A helical minibinder against a RapZ C-terminal domain-containing protein

The target, a RapZ C-terminal domain-containing protein from Planctomycetota: MDRPRRLTLMTFGFKYGSPNTNYYFDVSFLKNPAREAQWGLFASPDETMREWVLSQPLCQSFLDTAVPLIRLLLEADDDVRIGLGCNSGRHRSVIVANELARRLKDDNVCVRIVNREEVVQ

The starting binder, 93 residues long: GDEADELEERIIRAAELAIIFYLQFENRFLDDYRRESRRYRGLRRRGRISRREIRDFNRRFRRQKRSFKLFIILFFAQLRRLLAELARLRRRQ

Folding the sequences together gives this model.
Amino acid sequence: MDRPRRLTLMTFGFKYGSPNTNYYFDVSFLKNPAREAQWGLFASPDETMREWVLSQPLCQSFLDTAVPLIRLLLEADDDVRIGLGCNSGRHRSVIVANELARRLKDDNVCVRIVNREEVVQ
Amino acid sequence: GDEADELEERIIRAAELAIIFYLQFENRFLDDYRRESRRYRGLRRRGRISRREIRDFNRRFRRQKRSFKLFIILFFAQLRRLLAELARLRRRQ
Repeated sequence: MDRPRRLTLMTFGFKYGSPNTNYYFDVSFLKNPAREAQWGLFASPDETMREWVLSQPLCQSFLDTAVPLIRLLLEADDDVRIGLGCNSGRHRSVIVANELARRLKDDNVCVRIVNREEVVQ
Repeated sequence: GDEADELEERIIRAAELAIIFYLQFENRFLDDYRRESRRYRGLRRRGRISRREIRDFNRRFRRQKRSFKLFIILFFAQLRRLLAELARLRRRQ
């Protein structure tokens, strides 16, 4: 039995510079929940924010394209590291990374998310 | 019909995504790369940054460009399939 393939999704903000990963995706095209009245600039993602971001038609188009691409990358390499960025790296990239992990999880793929810009108190 | 209209909408959304990715690459990433390259060369002349740090920066840019190209290639393969299906649906009238 072959060892499980590893997928690391590293979220980051482009304004803080990119991490050292093999691949990168930019999701800044998604409408920014931090500009909506129901959430503040420093709000952590919650279920209503997650649903709002994921319901954007371009978000679904991105996920439909990105999932097959990531599966192909995992066929070619047993350790794939992907940087997933938006401007601040706190909302859109985190929400999209969690949904990618959910869609890509299976018995042969170990998915890990690293949220680089998450504030820990 | 409704099936062809729905497929057409999916094609438009996919094309919008490709355009957005291309514009993001042109408008943000290349400008950031040019600015940071000039800054790193200046730091190197003053002995403030190593050749290895410059190589690591250039490697990250190359990988980001590669990721963008791979996404676009797969996107166009998918778009071609959807356009062929739309043509089939339209011929049935």

The site has a helical side, running from target Pro57 to Leu73, and beside it a strand from Tyr23 to Asp26, with loop residues Phe14 and Phe29 nearby. Much of it is hydrophobic, although the strand also offers polar groups. The binder's first helix lays Leu17, Ile20 and Phe21 around target Phe29, while its second brings Phe71 and Leu74 against target Leu69. All structures and binding effects here are computed, not measured. Each round alters the best design so far, which we call the template.

Round 1 makes Arg13Thr + Gln78Asn, a pair predicted to enhance affinity. On the first helix, Arg13 rests against target Pro57 alone, whereas threonine also reaches Leu58 and Ser61. On the second, Gln78 grazes target Thr65 and Pro68, and asparagine grazes only Thr65. A compact side chain probably nestles better at position 13, though the two changes are not separated. Both enter the template.

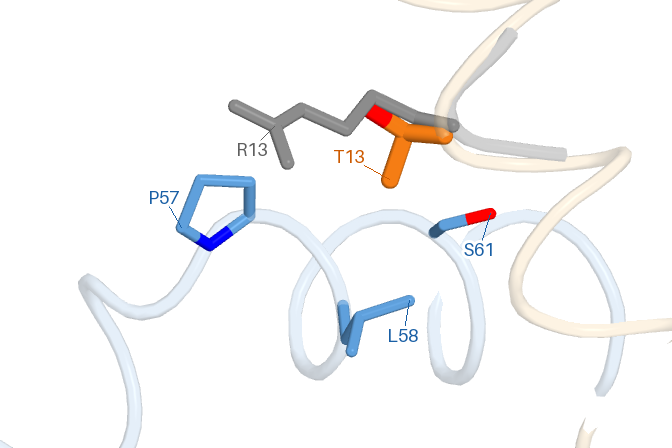
Arg13Thr beside target Pro57, Leu58 and Ser61, with the old side chain in gray, the new one in orange and target residues in blue. These views use one predicted model apiece and draw its polar contacts as dashes; the text goes by what most predictions agree on, which may be fewer bonds.

In round 2, placing Ala14Ile + Phe21Gln in the template shifts predicted binding very unfavorably. Ala14 only brushes target Ser61, but Phe21 sits among target Phe25, Phe29 and Phe62. The variant cannot be placed reliably, so there are no new contacts to read. A polar amide is probably a poor substitute in that aromatic cluster, and extra bulk at 14 may contribute. The template stands.

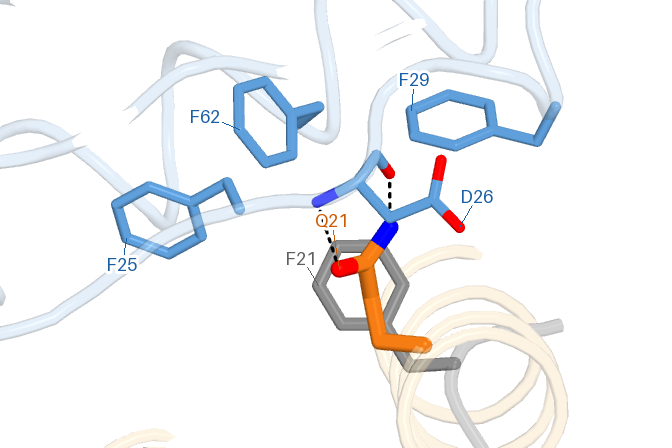
Phe21Gln with target Phe25, Asp26, Phe29 and Phe62.

For round 3's Leu17Phe + Phe68Val, predicted affinity goes down sharply. Phe17 keeps the leucine's contacts with target Phe29, Ser61 and Phe62 and adds Thr65, while position 68, on the second helix, trades target Asp26 for Tyr23. Meanwhile binder Phe21 loses target Phe29 and Phe62, suggesting that the new ring crowds its neighbor out. Neither change is kept.

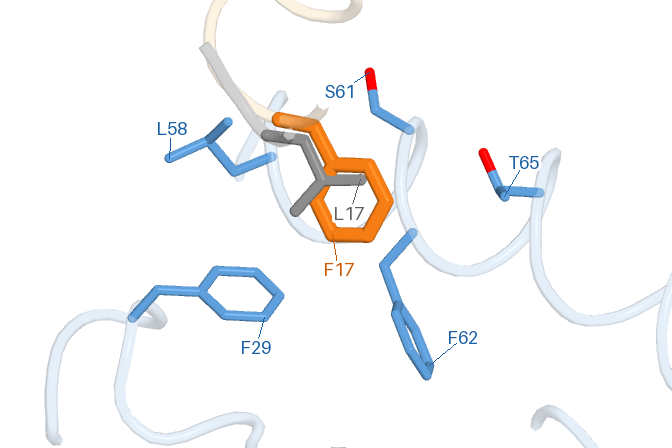
Leu17Phe with target Phe29, Leu58, Ser61, Phe62 and Thr65.

Round 4 tries Leu17Ile + Phe21Ile, and modelled binding drops steeply. Both original residues lie against target Phe29 and Phe62, and without them no dependable binding geometry emerges. Isoleucine is hydrophobic too, but it branches close to the backbone, so this patch seems to read shape as well as greasiness. The pair is dropped.

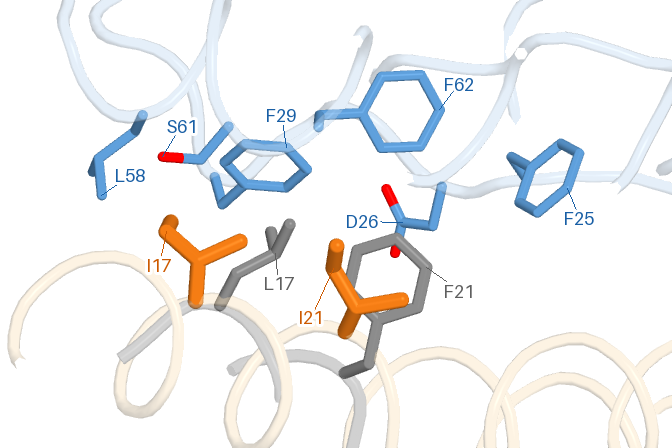
Leu17Ile + Phe21Ile with target Phe25, Asp26, Phe29, Leu58, Ser61 and Phe62.

Round 5 sets Leu7Ile + Phe75Met against the template, and the prediction is better. Position 7 has no lasting target contact either way. On the second helix, Phe75 touches target Phe62, Thr65 and Leu69, whereas methionine keeps only Thr65. Binder Phe71 now reaches target Ala66, binder Gln64 hydrogen-bonds to the backbone of target Thr21, and binder Arg66 bonds to target Tyr23, although binder Arg63 lets go of target Asn20. Removing the ring may allow the helix to settle differently. Both changes are carried forward.

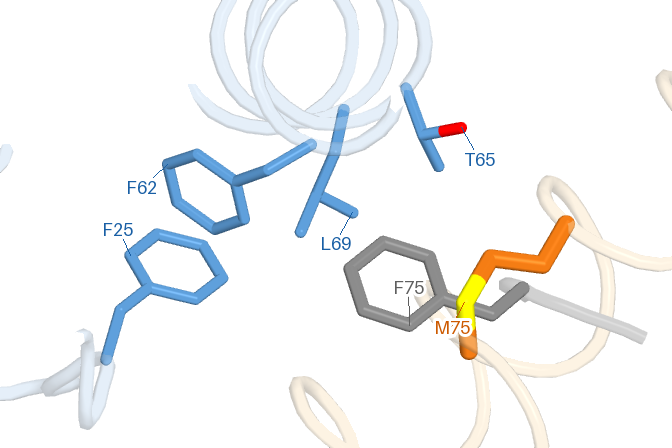
Phe75Met with target Phe25, Phe62, Thr65 and Leu69.

Round 6, Thr13Ser + Arg66Ile, is computed to be affinity-reducing. Lacking threonine's methyl group, serine holds target Pro57 but loses Leu58. Isoleucine cannot make the arginine's hydrogen bond to target Tyr23 and finds no other regular partner. Either loss could matter, and the template is unchanged.

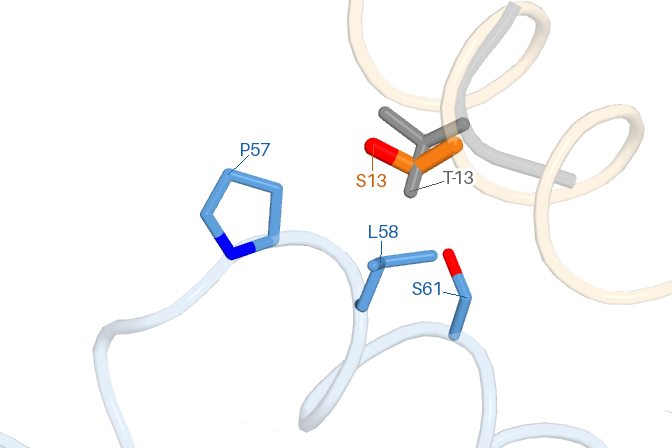
Thr13Ser with target Pro57, Leu58 and Ser61.

Introduced in round 7, Arg28Gln + Met75Phe moves predicted binding far in the unfavorable direction. Arg28, on the first helix, lies against target Phe14 and forms a salt bridge with Asp26; the shorter, neutral glutamine merely skims Asp26. The restored Phe75 touches target Thr65 as methionine does, and binder Arg66 loses target Tyr23. The missing charge pair is a plausible cause, but the returning ring may share the blame. Neither is retained.

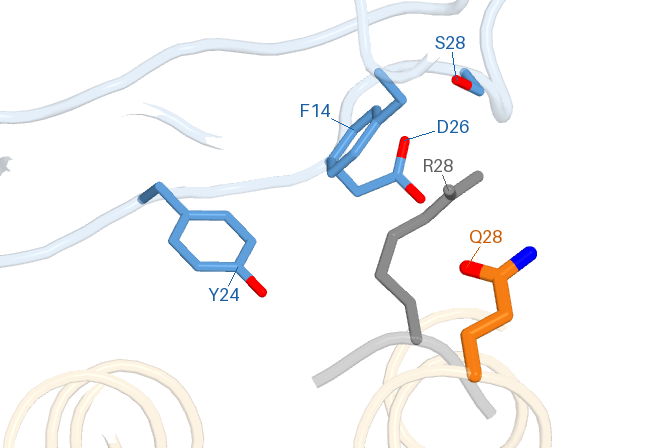
Arg28Gln with target Phe14, Tyr24, Asp26 and Ser28.

Round 8 changes the binder by Phe29Lys + Arg66Lys, and predicted affinity goes down. Lys29 leans on target Tyr24 as the phenylalanine does, and adds a hydrogen bond to its backbone. Lys66 fails to keep the bond to target Tyr23. The new bond evidently does not pay for whatever the ring or the arginine provides, so the template stays.

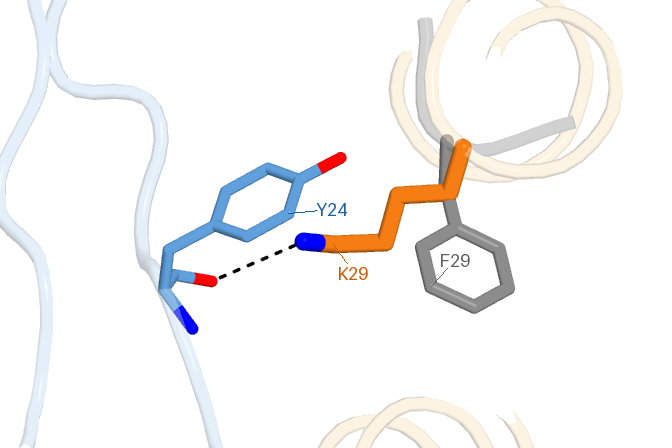
Binder Phe29Lys with target Tyr24.

With Leu70Phe + Phe71Tyr tried in round 9, modelled binding falls. Both sit on the second helix. Leu70 lies against target Leu69, which Phe70 hardly reaches. Tyr71 retains target Phe25, Thr65, Ala66 and Leu69 but loses Phe62, and binder Arg66 again loses its hydrogen bond. A hydroxyl may be unwelcome in so nonpolar a spot, though looser packing at 70 could also be responsible. Both are set aside.

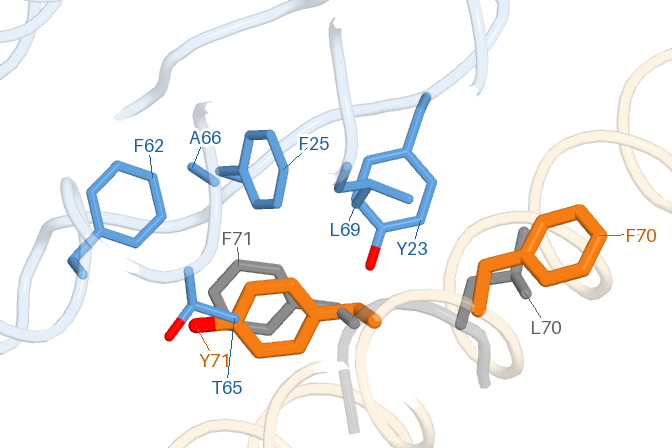
Leu70Phe + Phe71Tyr with target Tyr23, Phe25, Phe62, Thr65, Ala66 and Leu69.

Round 10 compares Leu17Ile + Phe68Ala with the template, and the prediction is far worse. Ile17 keeps target Ser61 and Phe62 but exchanges Phe29 and Leu58 for Thr65. Position 68 goes from brushing target Tyr24 to resting on Tyr23. Binder Thr13 also loses target Pro57, and binder Leu70 loses target Leu69, which suggests that both helices shift. The template is kept.

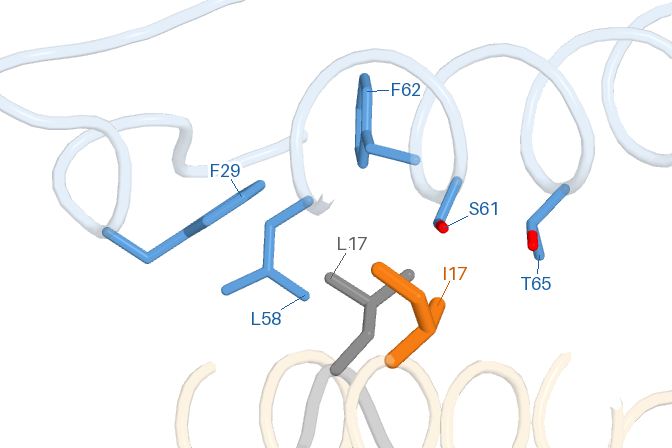
Leu17Ile with target Phe29, Leu58, Ser61, Phe62 and Thr65.

Round 11, Ser67Phe + Met75Leu, is predicted to be strongly affinity-enhancing. On the second helix, Ser67 touches only target Tyr23, whereas phenylalanine spans Tyr23, Tyr24 and Phe25 on the strand and Leu69 and Leu73 on the target helix. Leu75 keeps the contact with target Thr65. Binder Gln64 moves its hydrogen bond from the backbone of target Thr21 to that of Tyr24. Filling the hydrophobic space between strand and helix is the likeliest explanation, though Leu75 may help. Binder Arg66 loses its bond here too, so that bond appears dispensable. Both changes join the template.

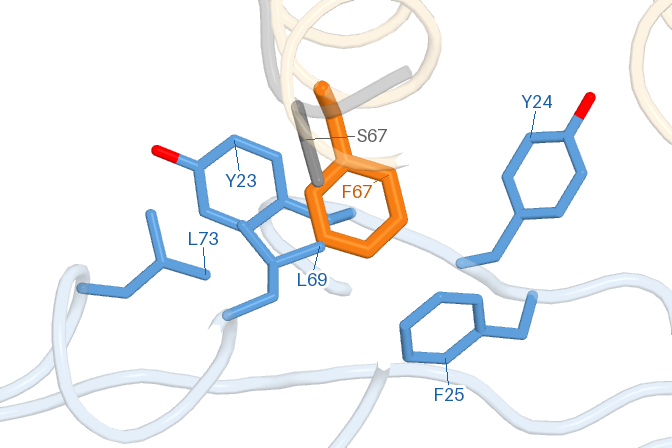
Ser67Phe with target Tyr23, Tyr24, Phe25, Leu69 and Leu73.

For Ile20Phe + Gln64Phe in round 12, predicted affinity falls a long way. Phe20 keeps target Phe29 but loses Leu58. Phe64 spreads over target Asn22, Tyr23 and Tyr24, yet cannot make glutamine's hydrogen bond to the strand backbone. Covering a polar backbone group without satisfying it may be costly, as may the fit at 20. Neither goes forward.

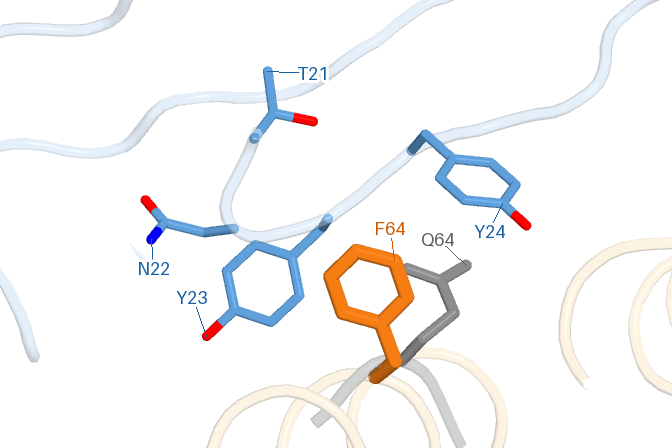
Gln64Phe with target Thr21, Asn22, Tyr23 and Tyr24.

In round 13, binder Phe25Tyr + Lys69Gly leaves predicted binding about where it was. Neither position engages the target consistently, before or after, which fits the result. The template remains as it is.

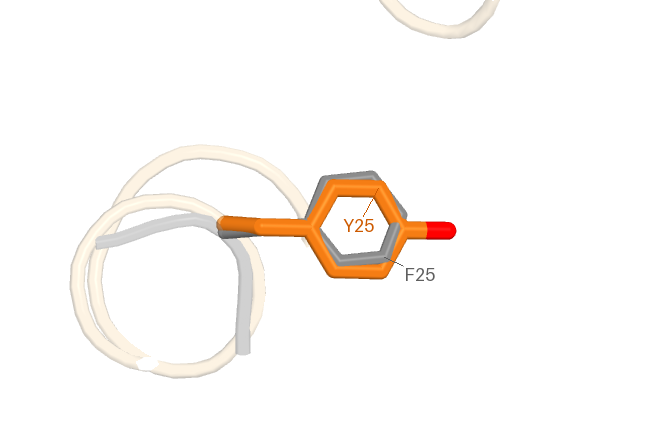
Binder Phe25Tyr, with no target residue near enough to draw.

Round 14 tries Leu17Ile + Phe67Thr, and modelled binding drops. This time Ile17 preserves the leucine's partners. Thr67 still touches target Tyr23, Leu69 and Leu73 but gives up Tyr24 and Phe25, and binder Gln64 returns to the backbone of target Thr21. This supports a role for the ring at 67, without clearing isoleucine at 17. The pair is discarded.

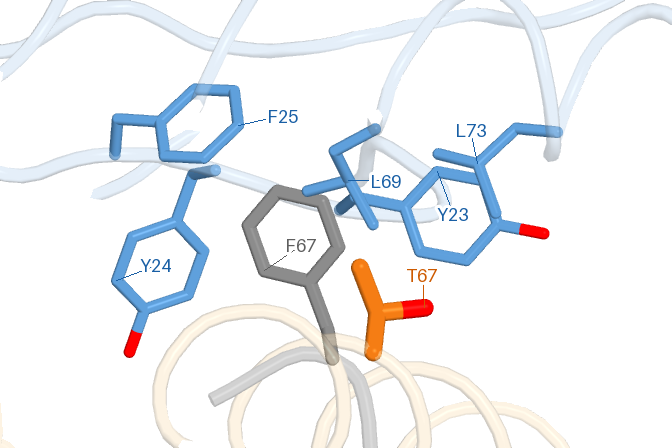
Phe67Thr with target Tyr23, Tyr24, Phe25, Leu69 and Leu73.

Round 15 puts Glu9Gln + Arg91Ala beside the template, and the predictions are roughly equivalent. Each change removes a charge at a position with no persistent target contact in either form. Neither is adopted.

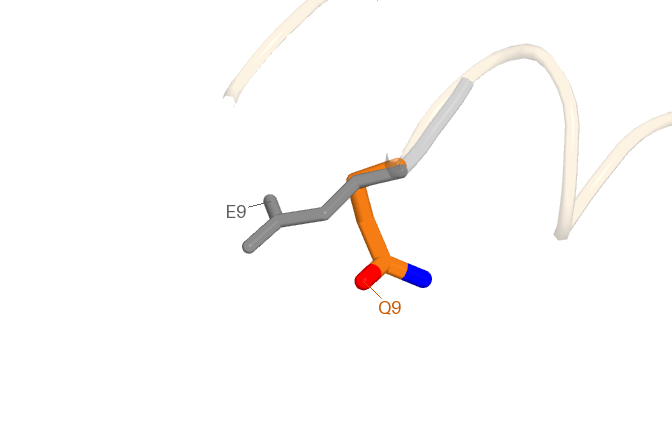
Glu9Gln, with no target residue close enough to show.

Round 16, Ile11Val + Arg60Lys, is computed to be about affinity-neutral. Neither original residue has a regular partner on the target. Val11 gains none, and Lys60 only grazes target Pro19 and Thr21, apparently too lightly to matter. The template stands.

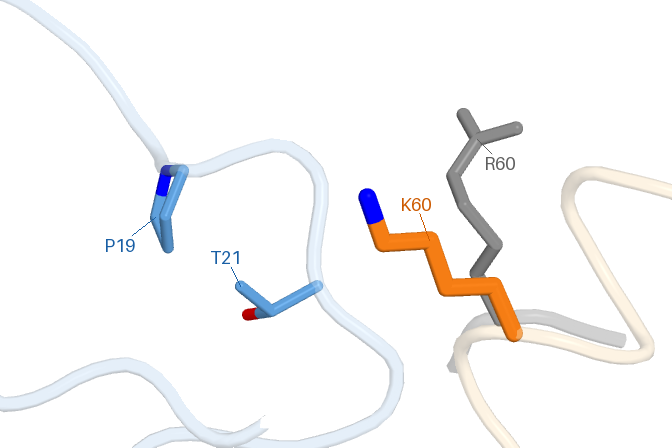
Arg60Lys with target Pro19 and Thr21.

The best design is therefore the one from round 11, predicted to bind far better than the start. It carries Leu7Ile + Arg13Thr + Ser67Phe + Phe75Leu + Gln78Asn.

Its sequence: GDEADEIEERIITAAELAIIFYLQFENRFLDDYRRESRRYRGLRRRGRISRREIRDFNRRFRRQKRFFKLFIILLFANLRRLLAELARLRRRQ

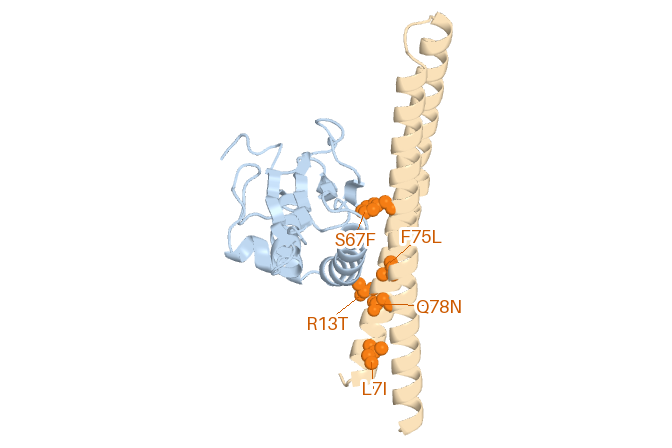
The final complex, with the target in pale blue, the binder in pale orange and side chains that differ from the start as orange spheres.

Against this target, the predictions favor a closely fitted hydrophobic face, though the changes all come in pairs and individual preferences remain inferences. On the first helix, they favor leucine at 17, isoleucine at 20 and phenylalanine at 21, which together cover target Phe25, Phe29, Leu58 and Phe62, with a compact threonine at 13 by target Pro57. On the second, they favor phenylalanines at 67 and 71 that span the target's strand and helix, with leucines at 70, 74 and 75 along the helical side.

Along the strand, they favor polar partners: binder Arg28 and Gln24 for target Asp26, and binder Arg63 and Gln64 for the backbone of target Asn22 and Tyr24. They argue against adding rings at binder positions 17, 20, 64, 70 or 75, putting isoleucine at 17, replacing the phenylalanines at 21, 29, 67, 68 or 71, and neutralizing Arg28. Extra bulk appears useful where it fills an open hydrophobic space, and costly where it displaces a neighbor or a partner of the target's backbone.